The target was ClpS, an adapter protein of the ATP-dependent Clp protease, from a bacterium of the Terrabacteria group.

Target sequence: MSTLTVTPVLGSGVETRNQTLKPWKVIVLNDDFNTFEHVARCLLKYIPNLTPDRAWELTNQIHNEGRAIVWVGSLEQAELYHEQLKREGLTLAPLENT

Starting antibody Fv: VH: QVQLQESGPGLVKPSETLSLTCTVSGFYDPILEIHWVRQAPGKGLEWLGVINTSEMKEYNTPFTSRLTISVDTSKNQFSLKLSSVTAADTAVYYCARHEDQALDHWGQGTLVTVSS VL: EIVLTQSPDFQSVTPKEKVTITCRASQSVRNYLHWYQQKPDQSPKLLIKHASTLESGIPSRFSGSGSGTDFTLTINSLEAEDAATYYCQQLIRNRSTFGQGTKLEIK

The predicted pose of the binder on its target:
């Protein structure tokens, strides 16, 4: 787990170099069972702020390129979406924070 | 209430192109996927292919050289063209909606006869 | 291509009897196997999806079981209206095949 340090301010203007946010990636992989409709509908259901066109675009990428990043953000939310998509039968890569 | 309606000419001459339309109505679904299935008289069901509103598609392998499936999303209208037809292409042609990995709604079917 | 083989091709049955139809896949389809009923001059009607989930509005005398390669459709206490042709279907990765069908007639 990457470290996020609450920054104490020691005098004016000093930024801590230890403060980094490492966005976590939810990655869906191509598999031999799921259909286009199922993948797209699951993405629309669980991933926030997706349009139908974007859900289809991601589905197409998964199909043609073998994988797609479907969400990037905090670990807590990435774990939730990862679990939700996995329960729907989608195939997911282990969470990544690079 | 979901409704699917196939339409097209009932008679097609050999070597010509069979053209059908499936109109989907009674609901709005931005994630819409339609399958084409045919059934020769007295025979079983034969899957032809699938297309969705993003124009992603798959064809049954024997038909890849003759079959074209397309969609007009502004009309929720799906089309099938089968070129170079023979008597073996005489069948009832169905369109069916893909829902939850199964085909839950079917059109009533349209008979196409290939005859000189 | 995944081949689905149904058995029997044809069965003449008496009302109230238990009827069993099988479908065997040439390779695993997990539970992505569906059953359809087609009466003469009608479109196919979905009965069971995902091997065992009864579709809404279908009588409880219909049930399905199996996974992987071997699947069964059962009709407990056959009704006269169940005379029809039954098809299994797999739908995996946007490709589909149907079994050859099983025709049930009333004796």
């Amino acid at each position: 787990m990457s470290t996020l340090t609450v920054t104490p301010v020691l005098g004016s203007g000093v930024e801590t170099r230890n403060q980094t946010l490492k966005p976590w990636k939810v990655i869906v992989l191509n598999d031999d069972f799921n259909t286009f409709e199922h993948v797209a509908r699951c993405l629309l259901k669980y991933i926030p702020n997706l349009t139908p066109d974007r859900a289809w675009e991601l589905t197409n990428q998964i199909h043609n390129e073998g994988r797609a990043i479907v969400w990037v953000g905090s670990l807590e939310q990435a774990e939730l979406y990862h679990e939700q998509l996995k329960r729907e039968g989608l195939t997911l890569a282990p969470l990544e924070n690079t | 209430q979901v409704q699917l309606q196939e339409s097209g000419p009932g008679l097609v001459k050999p070597s010509e192109t069979l053209s059908l339309t499936c109109t989907v109505s009674g609901f709005y679904d931005p994630i819409l996927e339609i399958h084409w299935v045919r059934q020769a008289p007295g025979k079983g069901l034969e899957w032809l292919g699938v297309i969705n509103t993003s124009e992603m598609k798959e064809y049954n392998t024997p038909f890849t050289s003759r079959l074209t499936i397309s969609v007009d999303t502004s009309k929720n209208q799906f089309s099938l063209k089968l070129s170079s037809v023979t008597a073996a292409d005489t069948a009832v042609y169905y369109c069916a909606r893909h829902e939850d990995q199964a085909l839950d709604h079917w059109g009533q079917g349209t008979l196409v006869t290939v005859s000189s | 291509e995944i081949v689905l083989t149904q058995s029997p091709d044809f069965q003449s049955v008496t009302p109230k009897e238990k009827v069993t139809i099988t479908c065997r896949a040439s390779q695993s389809v997990r539970n992505y196997l569906h059953w359809y009923q087609q009466k003469p001059d009608q479109s196919p009607k979905l009965l069971i999806k995902h091997a065992s989930t009864l579709e809404s509005g279908i009588p409880s005398r219909f049930s399905g079981s199996g996974s992987g390669t071997d699947f069964t459709l059962t009709i407990n206490s056959l009704e006269a209206e169940d005379a029809a042709t039954y098809y299994c279907q797999q739908l995996i990765r946007n490709r589909s095949t149907f079994g050859q069908g099983t025709k049930l007639e009333i004796k």

The site comprised a loop from Asp31 to Thr35 and a helical surface including Phe36, Glu37, His38, Arg41, Leu44 and Trp56. No binder was made or assayed; all structures and outcomes were computed. Numbering is sequential along each chain, and residues without a heavy-chain or light-chain label belong to ClpS. Each design was built on and compared with the best design so far, and replacements were carried forward only where stated.

## Design 1

Phenylalanine in place of heavy-chain Met56, with asparagine in place of light-chain Arg93, likely disfavored complex formation, according to the prediction. The binder adopted a different pose. The methionine had lain against Phe36, Trp56, Thr59 and Asn60, whereas the phenylalanine met Ala40, Arg41, Leu44 and Trp56. The asparagine gave up the arginine's contact with Asp32 and hydrogen-bonded to the backbone of Phe33 and Thr35.

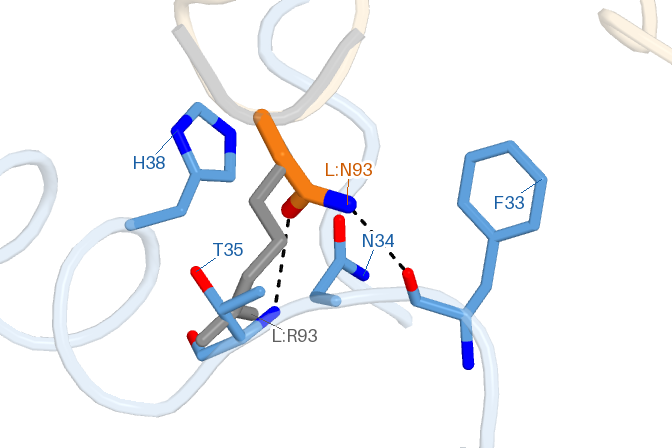
Asparagine (orange) in place of light-chain Arg93 (gray) near target Phe33, Asn34, Thr35 and His38 (blue), with the old binder overlaid on the new pose. The close-ups each come from a single predicted structure, whose polar contacts are dashed; the discussion ignores those that don't recur across predictions.

## Design 2

Next came threonine in place of heavy-chain Asp29 and tyrosine in place of light-chain Arg93. Together they hurt predicted binding severely. The aspartate had formed a salt bridge with Arg41, which neutral threonine cannot do, and the arginine had rested against Asp32. No reliable pose emerged to show the new contacts.

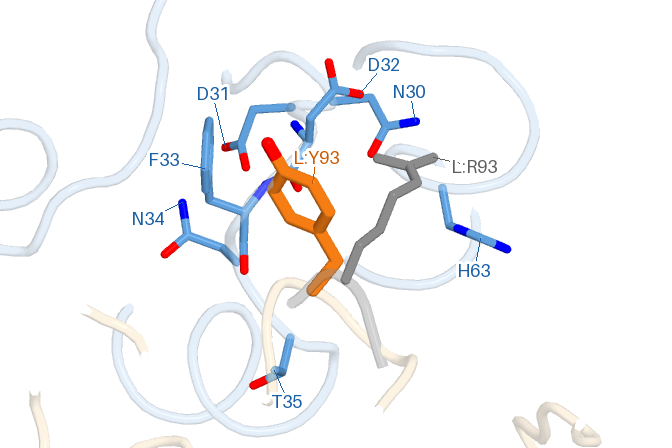
Tyrosine in place of light-chain Arg93, overlaid on the earlier pose near Asp32 and Phe33.

## Design 3

Leucine in place of light-chain Ile92, with alanine in place of light-chain Arg93, appeared to impair modelled binding greatly. The original pair had packed against Phe33 and Asp32, respectively. Altered branching and a shortened side chain may have weakened the hold on this loop, although the variant could not be placed with confidence.

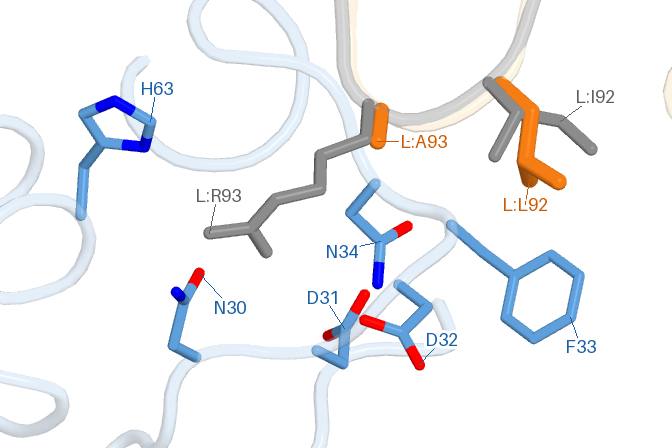
Leucine and alanine in place of light-chain Ile92 and Arg93, overlaid on the earlier pose near Asp32 and Phe33.

## Design 4

The variant with glutamate in place of heavy-chain Ile31 and phenylalanine in place of heavy-chain Asn52 was classified as strongly reducing predicted affinity. The isoleucine had nestled among Glu37, Ala40, Arg41, Leu44 and Trp56, and the asparagine had also touched Trp56. The new pose was uncertain, but burying a charge in this largely nonpolar patch was plausibly costly.

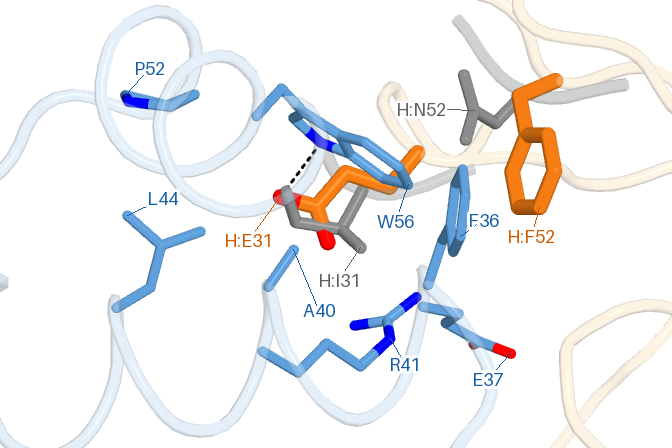
Glutamate and phenylalanine in place of heavy-chain Ile31 and Asn52, near Ala40, Leu44 and Trp56.

## Design 5

Arginine in place of heavy-chain Ile31, with isoleucine in place of heavy-chain Ser54, was expected to disfavor complex formation. The serine had lain against Trp56, and the variant had no dependable pose. Both charges had now fared poorly at heavy-chain position 31, suggesting a nonpolar preference, though neither was tried alone.

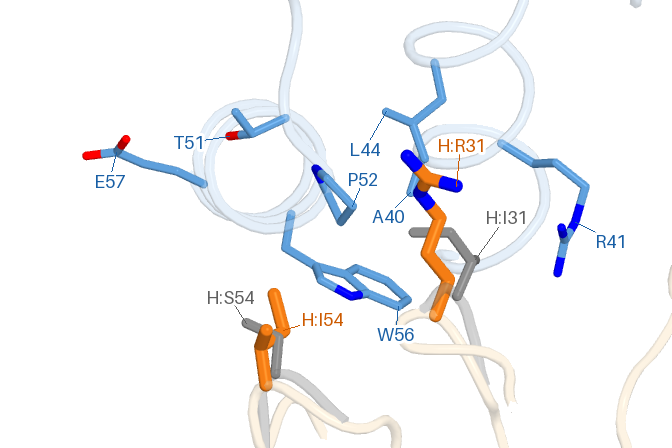
Arginine and isoleucine in place of heavy-chain Ile31 and Ser54, overlaid on the earlier pose near Arg41 and Trp56.

## Design 6

This design introduced lysine in place of heavy-chain Glu33 and tyrosine in place of light-chain Asn94. Predicted binding suffered greatly. The original residues had hydrogen-bonded to the backbone of Glu37 and Phe36, respectively. Exposed amides at the start of a helix suit acceptors such as glutamate and asparagine. A positive charge and a bulky ring probably fitted poorly there, although their contacts remained unresolved.

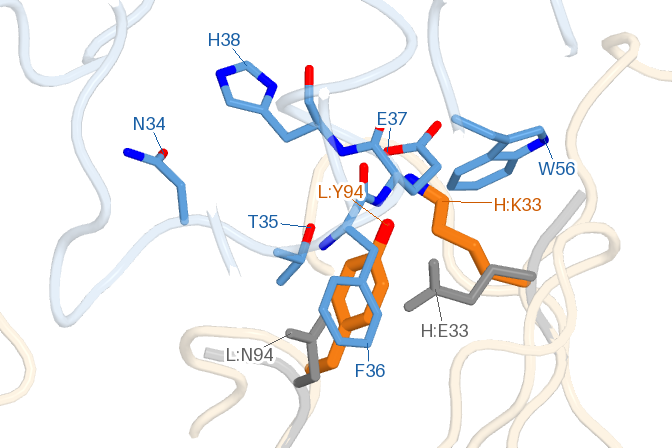
Lysine and tyrosine in place of heavy-chain Glu33 and light-chain Asn94, overlaid on the earlier pose near Phe36 and Glu37.

## Design 7

Isoleucine in place of light-chain Val29, with asparagine in place of light-chain Arg93, appeared to impair computed binding. The valine had only grazed Phe33, and the isoleucine made no consistent contact. The pose changed again, with the asparagine against Asn34, Thr35 and His38.

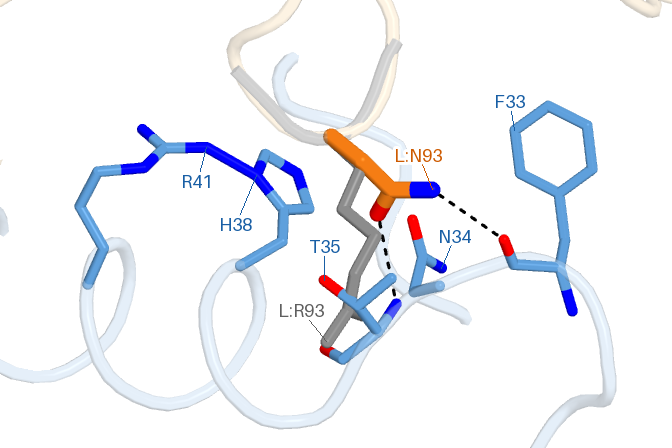
Asparagine in place of light-chain Arg93 near Asn34, Thr35 and His38, with the old binder overlaid on the new pose.

## Design 8

Asparagine in place of light-chain Arg93, on its own, was predicted to be affinity-reducing. Packing against Asp32 gave way to the same asparagine contacts seen in designs 1 and 7. This replacement therefore sufficed to shift the starting design's pose, and may have contributed to both earlier outcomes.

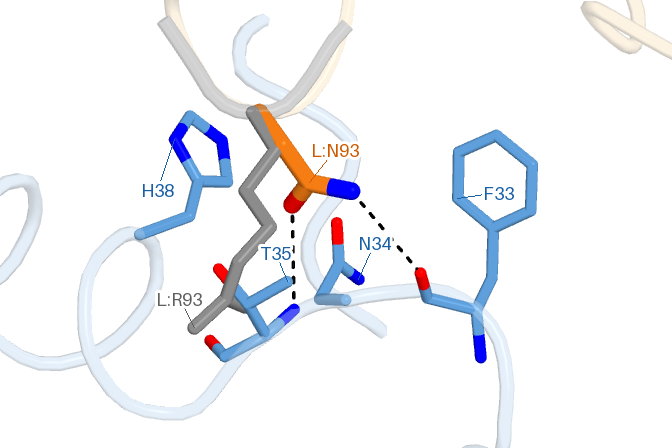
Asparagine in place of light-chain Arg93 near Phe33, Thr35 and His38, with the old binder overlaid on the new pose.

## Design 9

Tyrosine in place of heavy-chain Glu99, with arginine in place of heavy-chain Gln101, likely favored formation of the modelled complex. In CDR-H3, the glutamate had sat near the like-charged Glu37, whereas the tyrosine packed against Arg41. The arginine kept the glutamine's contact with His38 and added hydrogen bonds to Asn34, His38 and the backbone of Glu88.

Elsewhere, heavy-chain Asp100 gained a backbone hydrogen bond to Glu37, while losses included the bond from heavy-chain His98 to Thr35. Relief of repulsion and the new contacts plausibly outweighed the losses, though neither replacement could be credited alone. Both were carried forward.

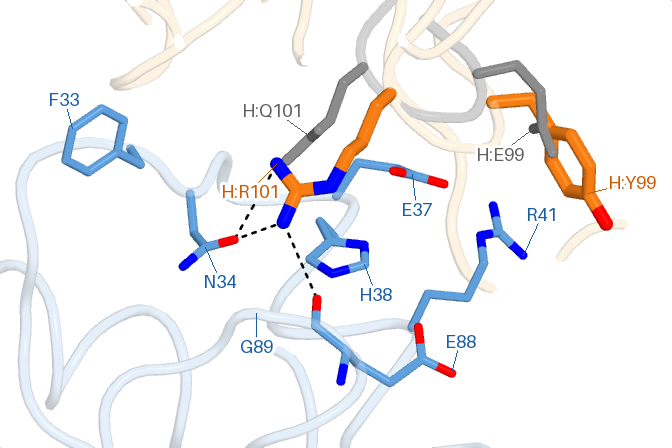
Tyrosine and arginine in place of heavy-chain Glu99 and Gln101, near Asn34, Glu37, His38, Arg41 and Glu88.

## Design 10

The next pair was leucine in place of heavy-chain Thr53 and methionine in place of heavy-chain Lys57. It left predicted binding about the same. The leucine lost the threonine's hydrogen bond to Trp56, and the methionine, like the lysine, only brushed Phe36. A restored backbone bond from heavy-chain Pro30 to Trp56 may have offset the losses here and nearby.

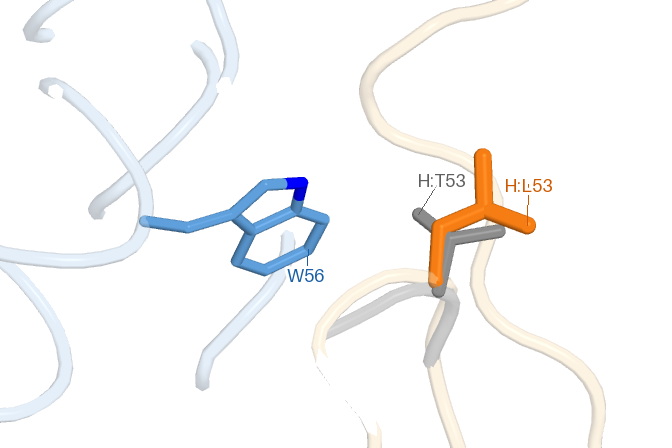
Leucine in place of heavy-chain Thr53, beside Trp56.

## Design 11

Glutamine in place of heavy-chain Lys57 appeared to have essentially no effect on modelled binding. Both side chains scarcely reached Phe36, suggesting that charge mattered little at this peripheral CDR-H2 position.

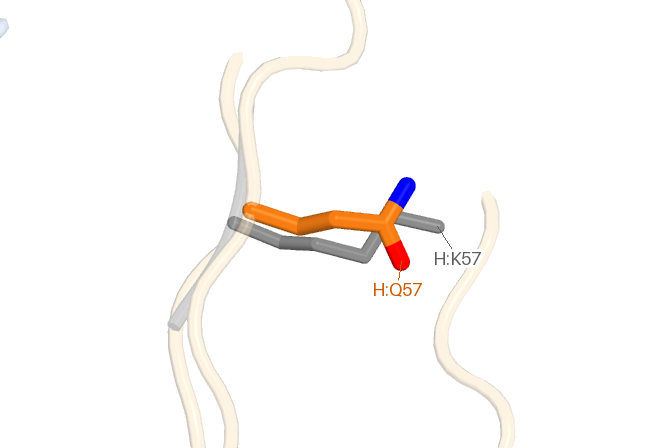
Glutamine in place of heavy-chain Lys57, with no target residue close enough to draw.

## Design 12

Isoleucine in place of heavy-chain Glu33, with glutamate in place of light-chain Ile92, was classified as sharply lowering predicted affinity. No trustworthy pose was obtained. An isoleucine side chain cannot hydrogen-bond to the Glu37 backbone, and glutamate would put a charge where a nonpolar group had met Phe33, so either could have contributed.

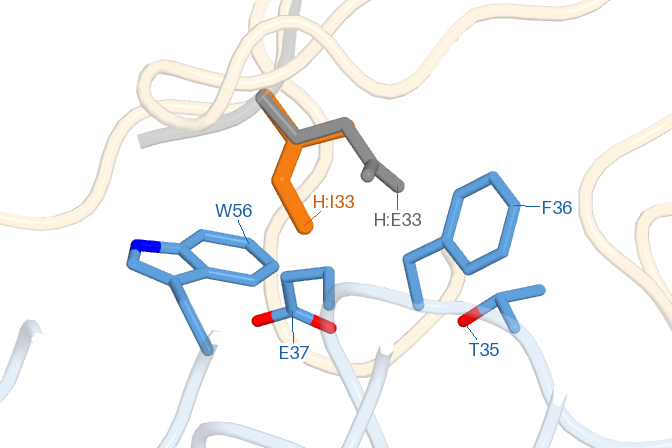
Isoleucine in place of heavy-chain Glu33, overlaid on the earlier pose near Phe36 and Glu37.

## Design 13

Proline in place of heavy-chain Asp100, with aspartate in place of light-chain Asn94, was predicted to disfavor complex formation. The new aspartate preserved the asparagine's contacts with Thr35 and Phe36. The proline, which lacks an amide hydrogen, lost the backbone bond to Glu37, and heavy-chain Glu33 also lost its bond to that residue. A looser hold on Glu37 was thus a plausible cause.

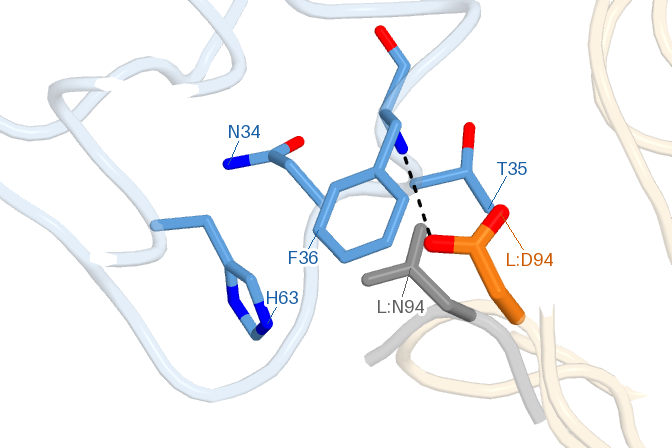
Aspartate in place of light-chain Asn94, near Thr35 and Phe36.

## Design 14

Here the only replacement was valine in place of heavy-chain His98. It helped predicted binding and was carried forward. The histidine had packed against Thr35 and Glu37, whereas the valine touched only Glu37. The contacts did not explain the gain, although a compact side chain may have fitted better than a polar ring that had already lost its bond to Thr35.

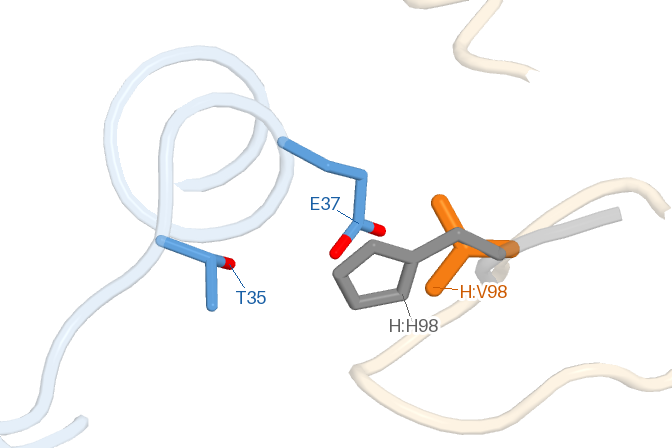
Valine in place of heavy-chain His98, near Thr35 and Glu37.

## Design 15

Tryptophan in place of heavy-chain Glu33, with phenylalanine in place of light-chain Asn94, appeared to impair computed binding severely. The binder could not be positioned reliably. Large rings probably crowded the start of the helix while removing the groups that had bonded to the backbone of Glu37 and Phe36.

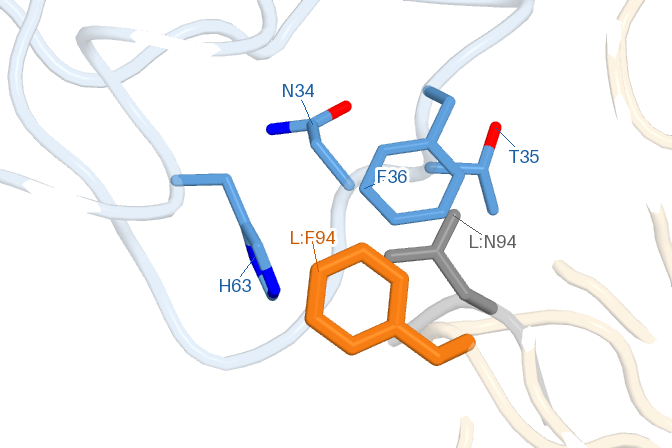
Phenylalanine in place of light-chain Asn94, overlaid on the earlier pose near Thr35 and Phe36.

## Design 16

Histidine in place of heavy-chain Glu33, with valine in place of heavy-chain Met56, was predicted to be strongly affinity-reducing. The resulting pose was uncertain. Histidine may have failed to reproduce the bond to the Glu37 backbone, and valine was perhaps too short to span Phe36, Trp56, Thr59 and Asn60.

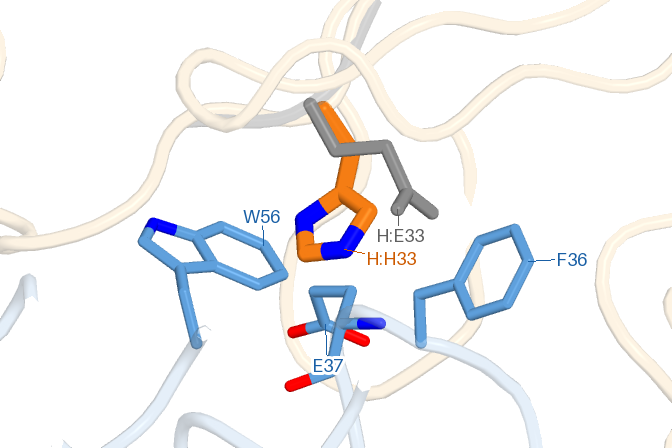
Histidine in place of heavy-chain Glu33, overlaid on the earlier pose near Phe36, Glu37 and Trp56.

## Design 17

Valine in place of light-chain Ile92, with asparagine in place of light-chain Arg93, likely favored complex formation in the model, and both were carried forward. The valine retained packing against Phe33. The asparagine lost the salt bridge that the arginine had by then formed with Asp32, but still lay against that residue and kept the backbone bonds to Phe33 and Asn34.

Unlike in design 8, the pose held. The adjacent valine or the altered CDR-H3 may have accommodated the asparagine, but the contacts left the improvement unexplained.

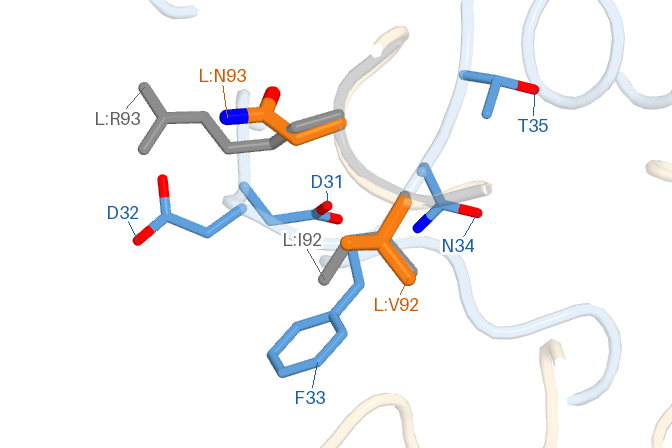
Valine and asparagine in place of light-chain Ile92 and Arg93, near Asp32, Phe33 and Asn34.

## Design 18

This design carried tryptophan in place of light-chain Arg30. It hurt predicted binding. Both side chains packed against Phe33, but light-chain Asn93 lost its backbone bond to Asn34, suggesting that the bulky ring disturbed the neighboring loop.

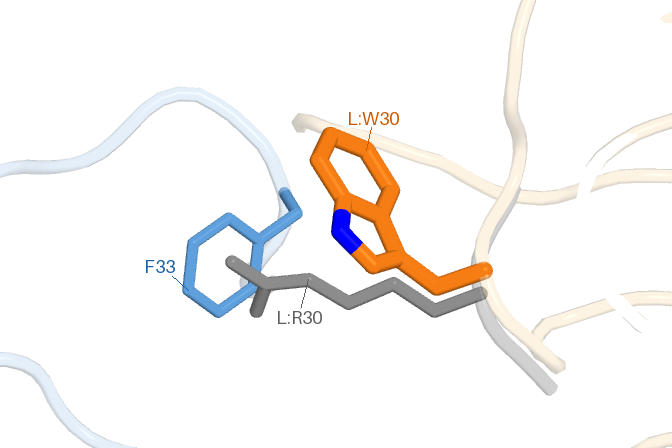
Tryptophan in place of light-chain Arg30, beside Phe33.

## Final design and target preferences

Design 17 was the best overall, with far better predicted binding than the start. It carried heavy-chain Val98, Tyr99 and Arg101 and light-chain Val92 and Asn93.

Final sequence: VH: QVQLQESGPGLVKPSETLSLTCTVSGFYDPILEIHWVRQAPGKGLEWLGVINTSEMKEYNTPFTSRLTISVDTSKNQFSLKLSSVTAADTAVYYCARVYDRALDHWGQGTLVTVSS VL: EIVLTQSPDFQSVTPKEKVTITCRASQSVRNYLHWYQQKPDQSPKLLIKHASTLESGIPSRFSGSGSGTDFTLTINSLEAEDAATYYCQQLVNNRSTFGQGTKLEIK

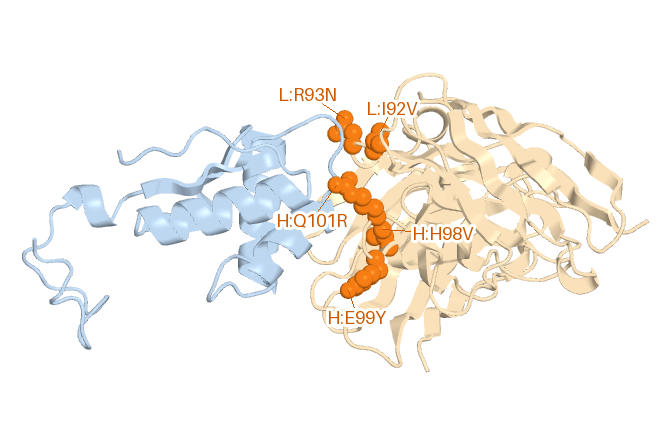
The final complex, with ClpS in pale blue, the binder in pale orange and side chains that differ from the start as orange spheres.

On the helical surface, the predictions favored nonpolar packing by heavy-chain Ile31 and Met56 around target Trp56, and an acidic heavy-chain Asp29 opposite Arg41. They favored hydrogen-bond acceptors, heavy-chain Glu33 and light-chain Asn94, at the backbone of Glu37 and Phe36. These preferences were inferred from paired replacements.

In CDR-H3, the predictions favored compact valine at position 98, neutral tyrosine at 99, a free backbone amide at 100 and hydrogen-bonding arginine at 101. The target loop was best matched by a branched nonpolar residue at light-chain position 92 and backbone pairing at 93, where the value of asparagine depended on its surroundings. Heavy-chain positions 53 and 57 tolerated change. The predictions argued against charges at heavy-chain position 31 or light-chain position 92, an acid at heavy-chain position 99, loss of heavy-chain Glu33, and large rings at light-chain positions 30 and 94.